# Reading an antibody interface on a bacterial STAS/SEC14 domain protein

How does an antibody grip a surface where aromatic rings lie among charged side chains? Burying a ring sheds water favorably, while burying a charge has a cost that a partner must repay. This site on a bacterial STAS/SEC14 domain-containing protein presents both, across helices and loops.

Target sequence: MPIKYSVSDDGHFINAVASGLVTAQEFIEYELAHAVDKRIRTPLYELLVIEPGAFRQIATEDISRVIEQRMDLPEPPVTHHCAIVVAESDYHAWDLAKFYEGMFRLHYPEVVIVFADPVTARIWLGMEKD

Starting antibody Fv: VH: EVQLQQSGPELVQPGASVKISCKTSGYPLTGFPLHWVKQSHGKSLEWIGGINTDTGKTSYKQSFKDKATLTVDKSSSTAYMELNSLTSEDSAVYYCATLLFRYWGQGTLVTVSA VL: DILLTQSPAILSVSPGERVSFSCRASQSVENLLHWFQQRINGSPRLLIEYATRLKSGIPSRFSGSGSGTDFTLTINSVESEDIADYYCQQSDELPFTFGSGTKLEIK

Predicted complex (target, then binder):
Amino acid sequence: MPIKYSVSDDGHFINAVASGLVTAQEFIEYELAHAVDKRIRTPLYELLVIEPGAFRQIATEDISRVIEQRMDLPEPPVTHHCAIVVAESDYHAWDLAKFYEGMFRLHYPEVVIVFADPVTARIWLGMEKD
Amino acid sequence: EVQLQQSGPELVQPGASVKISCKTSGYPLTGFPLHWVKQSHGKSLEWIGGINTDTGKTSYKQSFKDKATLTVDKSSSTAYMELNSLTSEDSAVYYCATLLFRYWGQGTLVTVSA
Amino acid sequence: DILLTQSPAILSVSPGERVSFSCRASQSVENLLHWFQQRINGSPRLLIEYATRLKSGIPSRFSGSGSGTDFTLTINSVESEDIADYYCQQSDELPFTFGSGTKLEIK
């Protein structure tokens, strides 16, 4: 269960944790699940915590595939704000998160911000402290 | 296209310090980790360290912790590596690289005269 | 630190021959092994990432295989432009490490 997520009762908040070793396919499936999960409502506030090493097998080409596949989905949900939490020395995951941030800004109205600190990320999203 | 332009060759005396620059263009330096690699004559490539260009946090190979200092100037999109207390063992070509080694600078030759 | 051992140190082949480069890791790096080419006076150039993924723009005569501890870079039909040093590199853990290199010569 490499990416586990929950949706708040009102449907406006997603809490997700990527742990262990996430495959490119599992990452793509997580991203596409937002389009079909009926619990999700806009505006959407998403927190994704990437545990150290969890993304080390994902390449930038996999991020590009997500963008391409989301363009093909009918009526995709628009994530309004997404905070990605990554350890500062996890260079691979930081690189991918920044690539994700840049690519989504160019193609979608979603705002993606990379954080080193989960508390700061929650404040930015308007979430209660965990 | 991402491009990394390094400063020119350095000829220095033992005991001195040198500061090598790596200017990035085509994508903002801020946000993508940048790495430094040493290549001595007739030897393989050796990772020196990396810097998170958003936060300034550094990681070093243990053998370089007292030798190298990595910094970044976000306003000029330029990363720096300072090498201190130079000896002949520090004579090498030094590269910067980013995007997990997909893009490399042209290299900077450092020669420490005897 | 993860040691990457490349063999042989030198490969000398004729144009059009198939050649293979070996890289062995001192512990499993799963698929986090990458291959670089460095021509004389040039910077390293990424050829293969994640053991088997050919980087965009690299000729299809290059391929990579292996996982865990044993990895191979293959050139199906060597061309004169392939004269270079070839390095493997692991990204499984810090410090990142490179192999000792294999020099390709064309007869």

HC and LC mark the binder's heavy and light chains, each numbered sequentially rather than by an antibody scheme. Every structure and every effect on binding here comes from computation, with no experiment behind it.

At the start, HC loops gather around target Tyr91, Trp94 and Asp95, while LC loops face the stretch from target Arg56 to Asp62. Each trial makes one mutation in the baseline, the best design so far.

## Trial 1: HC p.Thr55Ser

Q: Should HC p.Thr55Ser be considered a gain-of-binding variant?

A: No, it is predicted to lose a great deal of binding. In CDR-H2, Thr55 hydrogen-bonds to target Glu88 and rests against it. With serine, the complex cannot be placed reliably. The hydroxyl survives, so the missing methyl may matter for packing or loop shape. The baseline stays.

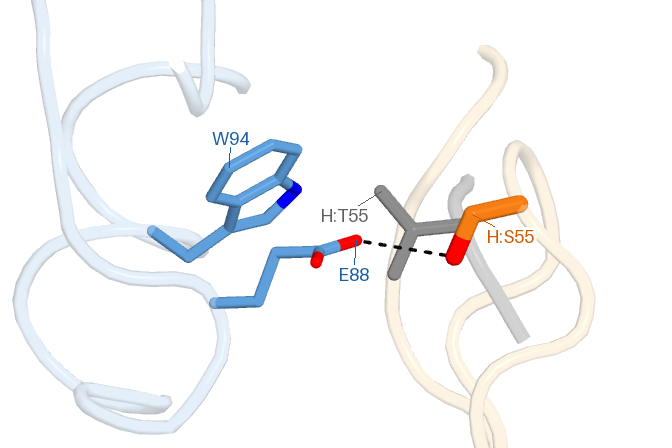
HC p.Thr55Ser near target Glu88 and Trp94, with the old side chain gray, the new one orange and target residues blue. These views use one predicted model apiece and draw its polar contacts as dashes; the discussion ignores those that don't recur across predictions.

## Trial 2: HC p.Arg102Ile

Q: Give me a call on HC p.Arg102Ile: keep, cut, or indifferent?

A: Keep; predicted binding improves, and this becomes the baseline. Both side chains only graze target Thr60 from CDR-H3. The changes lie elsewhere: HC Leu99 now packs against target Thr60 and Asp95, and the HC Lys57 backbone hydrogen-bonds to target Tyr91, although LC Leu94 leaves that ring. Removing a long, charged side chain may let the loop settle.

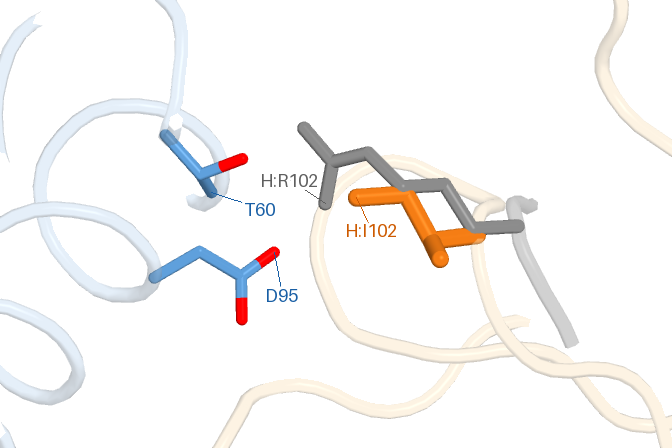
HC p.Arg102Ile with target Thr60 and Asp95.

## Trial 3: HC p.Leu100Arg

Q: What does HC p.Leu100Arg do to the binder's affinity for the target?

A: It lowers predicted affinity sharply. Leu100 of CDR-H3 nestles against target His92, Asp95 and Leu96, and its backbone hydrogen-bonds to Asp95. The arginine variant yields no trustworthy binding geometry. Despite the nearby acid, this space probably suits a compact hydrocarbon better than a bulky charge. Leucine stays.

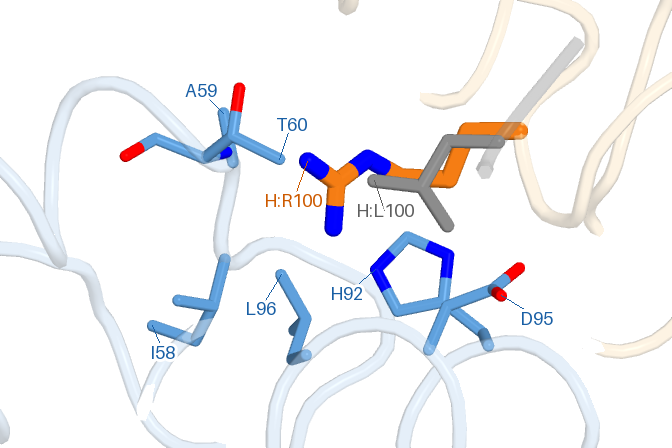
HC p.Leu100Arg, laid onto the earlier design's pose, with target Ile58, Ala59, Thr60, His92, Asp95 and Leu96.

## Trial 4: LC p.Leu32His

Q: Is binding better after LC p.Leu32His, or not?

A: Not. It is predicted to be far worse. Leu32 in CDR-L1 lies against target Arg56, and histidine leaves the binder's placement uncertain. A rigid ring may fit poorly beside that arginine, though there are no dependable contacts to confirm it. The baseline keeps leucine.

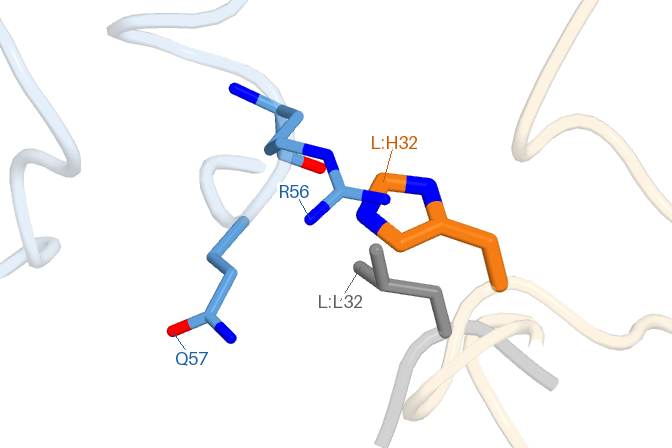
LC p.Leu32His with target Arg56 and Gln57.

## Trial 5: HC p.Gly50Phe

Q: Does HC p.Gly50Phe count as a gain-of-binding variant?

A: No, the predicted loss is large. The backbone of Gly50 in CDR-H2 hydrogen-bonds to target Tyr91, and no credible complex emerges with phenylalanine. Having no side chain, glycine probably leaves room for the tyrosine that a second ring would take away. Glycine remains.

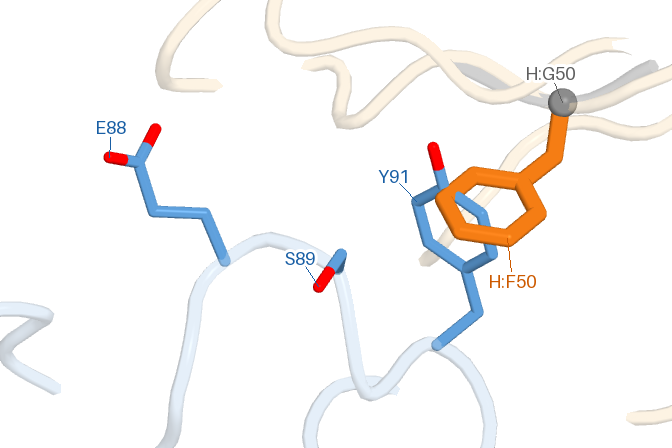
HC p.Gly50Phe, laid onto the earlier design's pose, with target Glu88, Ser89 and Tyr91.

## Trial 6: HC p.Pro28Phe

Q: Keep, cut, or indifferent on HC p.Pro28Phe?

A: Keep; modelled binding improves. Pro28 in CDR-H1 has no consistent contact with the target, whereas phenylalanine reaches target Gly102 and Leu106. A helical glycine leaves an open patch, and the neighboring leucine offers a greasy edge, so the ring plausibly buries nonpolar surface that was going unused. The mutation joins the baseline.

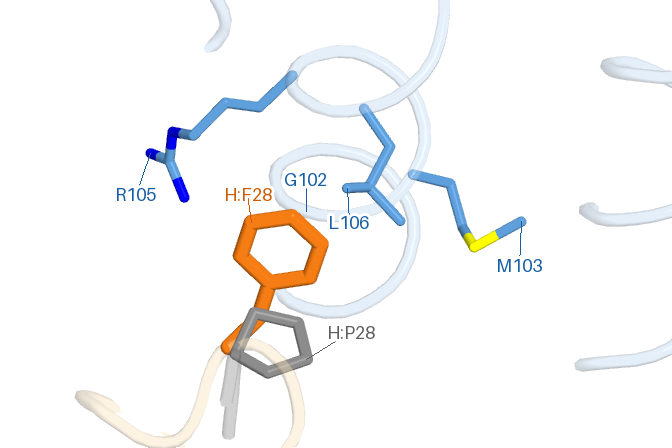
HC p.Pro28Phe with target Gly102, Met103, Arg105 and Leu106.

## Trial 7: HC p.Lys57Phe

Q: What does HC p.Lys57Phe do to affinity?

A: It raises predicted affinity greatly and is carried forward. Lys57 in CDR-H2 leans on target Glu88 without forming a salt bridge. Phenylalanine covers both Glu88 and Ser89, and HC Phe28 picks up a contact with target Phe99. A flat, uncharged ring seems to lie along this target loop better than a flexible cation does.

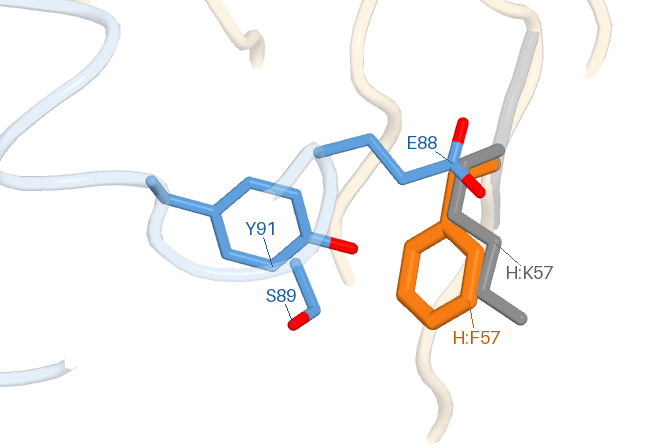
HC p.Lys57Phe with target Glu88, Ser89 and Tyr91.

## Trial 8: LC p.Glu49Lys

Q: After LC p.Glu49Lys, is binding better, or not?

A: Not. It is worse in the prediction. Framework residue Glu49 sits close to target Glu61, like charge against like. Lysine turns that into a salt bridge, but LC Lys55 loses its own bridge to the same glutamate. The mutation thus only swaps partners, which does not by itself explain the decline. Glu49 stays.

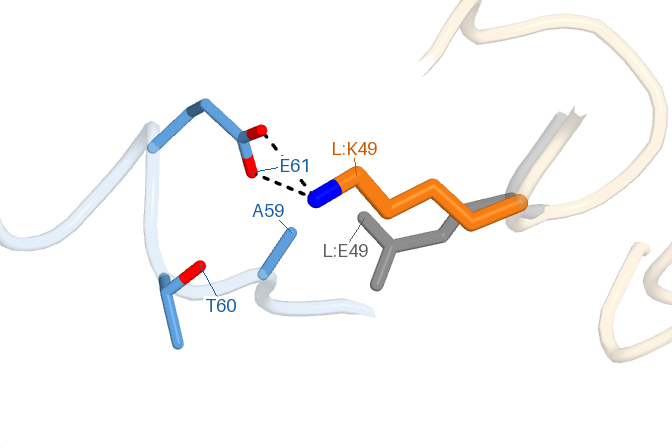
LC p.Glu49Lys with target Ala59, Thr60 and Glu61.

## Trial 9: HC p.Leu99Asn

Q: Should we consider HC p.Leu99Asn a gain-of-binding variant?

A: No, computed binding falls steeply. Leu99 in CDR-H3 packs against target Thr60, Asp95 and Phe99, and asparagine trades all that for a hydrogen bond to target His92. CDR-H1 loosens too: HC Phe28 leaves target Phe99, HC Phe32 leaves target Lys98, and the HC Gly31 backbone loses its bond to target Trp94.

HC Asn52 gains contact with target Tyr91, and LC Asp92 pairs with target Arg56, but these evidently fall short. Leucine appears to be a nonpolar support for the surrounding interface, and it is retained.

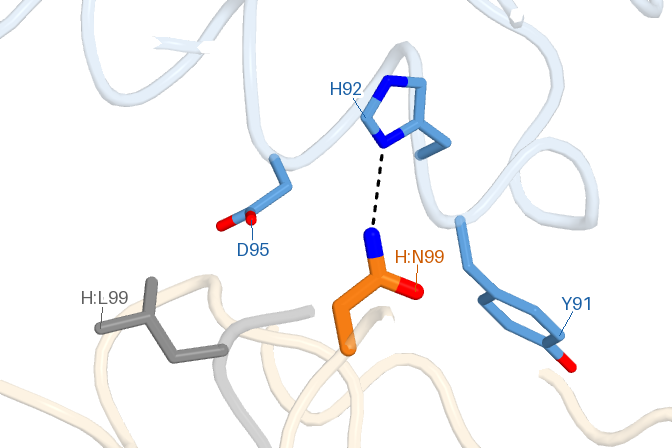
HC p.Leu99Asn, with the old binder laid onto the new pose, beside target Tyr91, His92 and Asp95.

## Trial 10: HC p.Phe57Arg

Q: Your call on HC p.Phe57Arg: keep, cut, or indifferent?

A: Cut; predicted binding worsens markedly. Arginine still touches target Glu88 and adds a salt bridge to it, but gives up target Ser89. Lysine and arginine both trail phenylalanine here, suggesting that covering this loop is worth more than matching its charge.

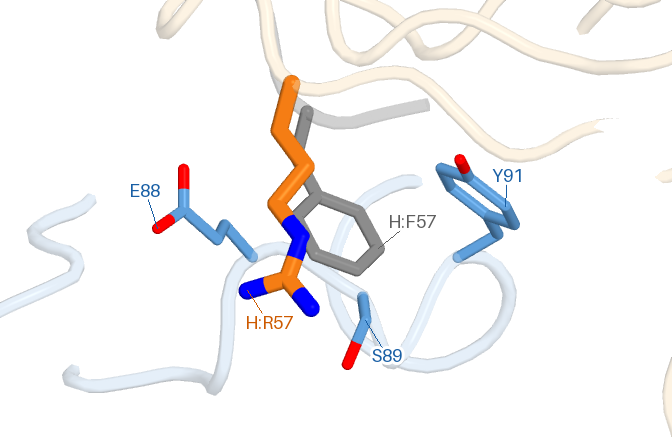
HC p.Phe57Arg with target Glu88, Ser89 and Tyr91.

## Trial 11: LC p.Lys55Tyr

Q: How does LC p.Lys55Tyr affect affinity for the target?

A: Not meaningfully; predicted affinity holds steady. Lys55 in CDR-L2 forms a salt bridge with target Glu61, which tyrosine merely brushes. The ion pair seems to add little, perhaps because water competes for both charges. Its loss is therefore unlikely to be the whole story in trial 8. The baseline is unchanged.

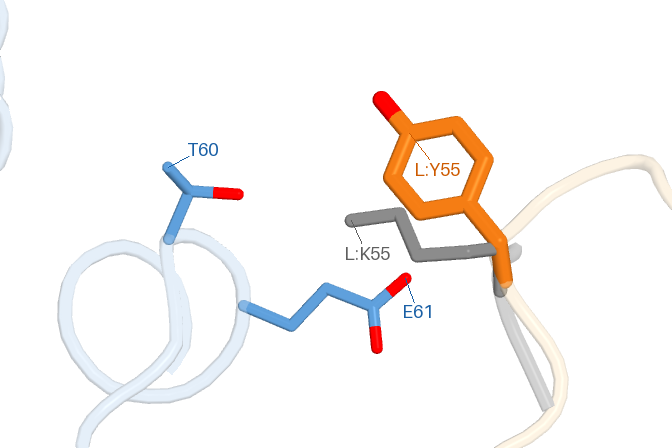
LC p.Lys55Tyr with target Thr60 and Glu61.

## Trial 12: HC p.Ile51Val

Q: Is binding better with HC p.Ile51Val, or not?

A: Not better; it is essentially unchanged in the model. Either side chain in this CDR-H2 position has only a glancing contact with target Tyr91, so one carbon fewer probably matters little. Farther off, LC Arg53 comes near the like-charged target Arg65, and LC Asn31 stops packing against target Gln57. Isoleucine stays.

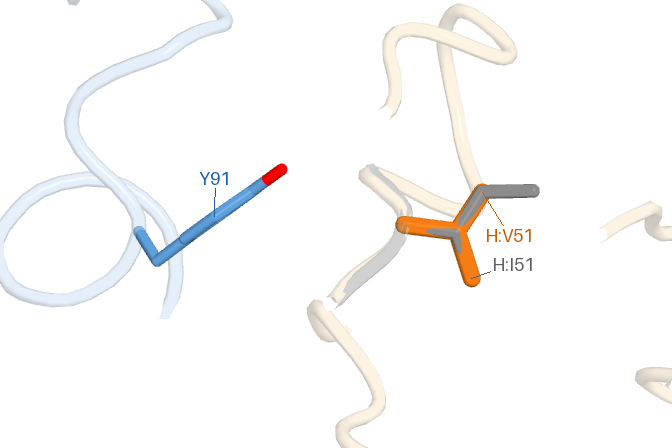
HC p.Ile51Val with target Tyr91.

## Trial 13: LC p.Asn31Ser

Q: Is LC p.Asn31Ser a gain-of-binding variant?

A: No, the predicted effect is neutral. Asn31 in CDR-L1 hydrogen-bonds to target Gln57 and packs against it, while the shorter serine scarcely reaches it. That polar contact appears dispensable, possibly because water can replace it. The baseline keeps asparagine.

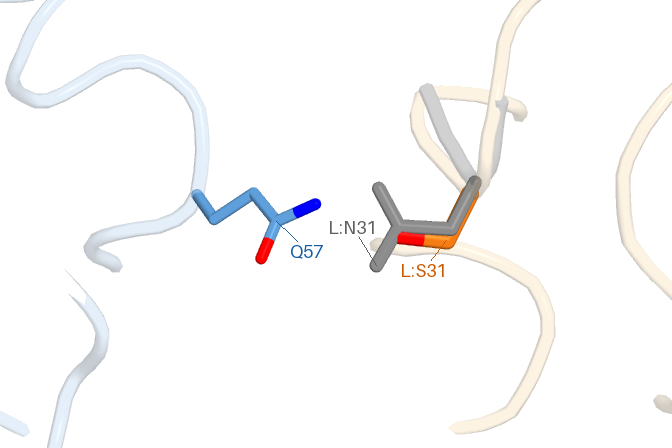
LC p.Asn31Ser with target Gln57.

## Trial 14: LC p.Leu32Glu

Q: Give me a call on LC p.Leu32Glu: keep, cut, or indifferent?

A: Indifferent; computed binding is flat, so leucine stays. Glutamate preserves the packing on target Arg56 and adds a salt bridge, and LC Asp92 also pairs with that arginine. Meanwhile LC Asn31 loses its packing on target Gln57, as does LC Tyr50 on target Ile58. Gains and losses may cancel. Since glutamate is tolerated, histidine's trouble probably goes beyond polarity alone.

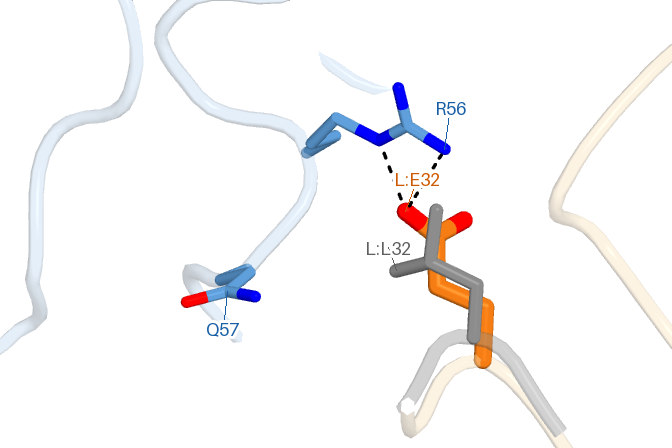
LC p.Leu32Glu with target Arg56 and Gln57.

## The resulting design

The best design is the baseline from trial 7, carrying HC p.Arg102Ile, p.Pro28Phe and p.Lys57Phe with the LC unchanged. It is predicted to bind far better than the start, with a confidently modelled interface.

Final sequence: VH: EVQLQQSGPELVQPGASVKISCKTSGYFLTGFPLHWVKQSHGKSLEWIGGINTDTGFTSYKQSFKDKATLTVDKSSSTAYMELNSLTSEDSAVYYCATLLFIYWGQGTLVTVSA VL: DILLTQSPAILSVSPGERVSFSCRASQSVENLLHWFQQRINGSPRLLIEYATRLKSGIPSRFSGSGSGTDFTLTINSVESEDIADYYCQQSDELPFTFGSGTKLEIK

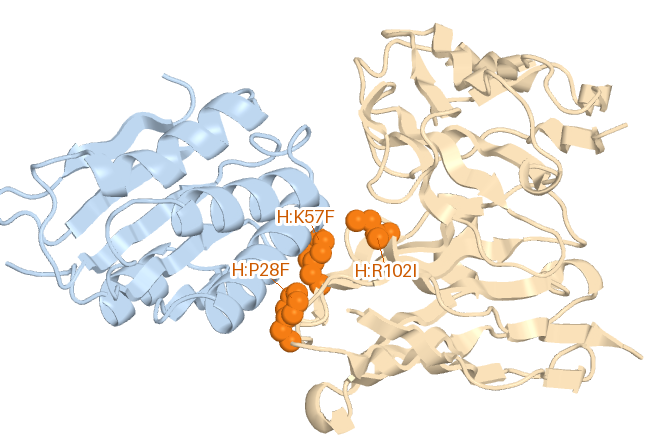
The whole final complex, with the target pale blue, the binder pale orange and side chains that differ from the start as orange spheres.

## What this target wants

The predictions favor nonpolar cover around the target helix running from Tyr91 to Leu106. HC Leu99 and Leu100 supply compact hydrocarbon beside target Asp95, and isoleucine outdoes arginine at nearby HC position 102. Aromatic rings extend the footprint, with HC Phe28 on target Phe99, Gly102 and Leu106, and HC Phe57 on target Glu88 and Ser89. HC Gly50 appears to leave space for target Tyr91, and HC position 55 prefers threonine to serine.

Across target Arg56 to Asp62, the LC is more forgiving: Ser31, Glu32 and Tyr55 are each tolerated, though His32 and Lys49 are not.

The predictions argue against crowding target Tyr91, making the CDR-H3 leucines polar, or trading packing for charge. None of the mutations that place a new salt bridge at the mutated position improves modelled binding.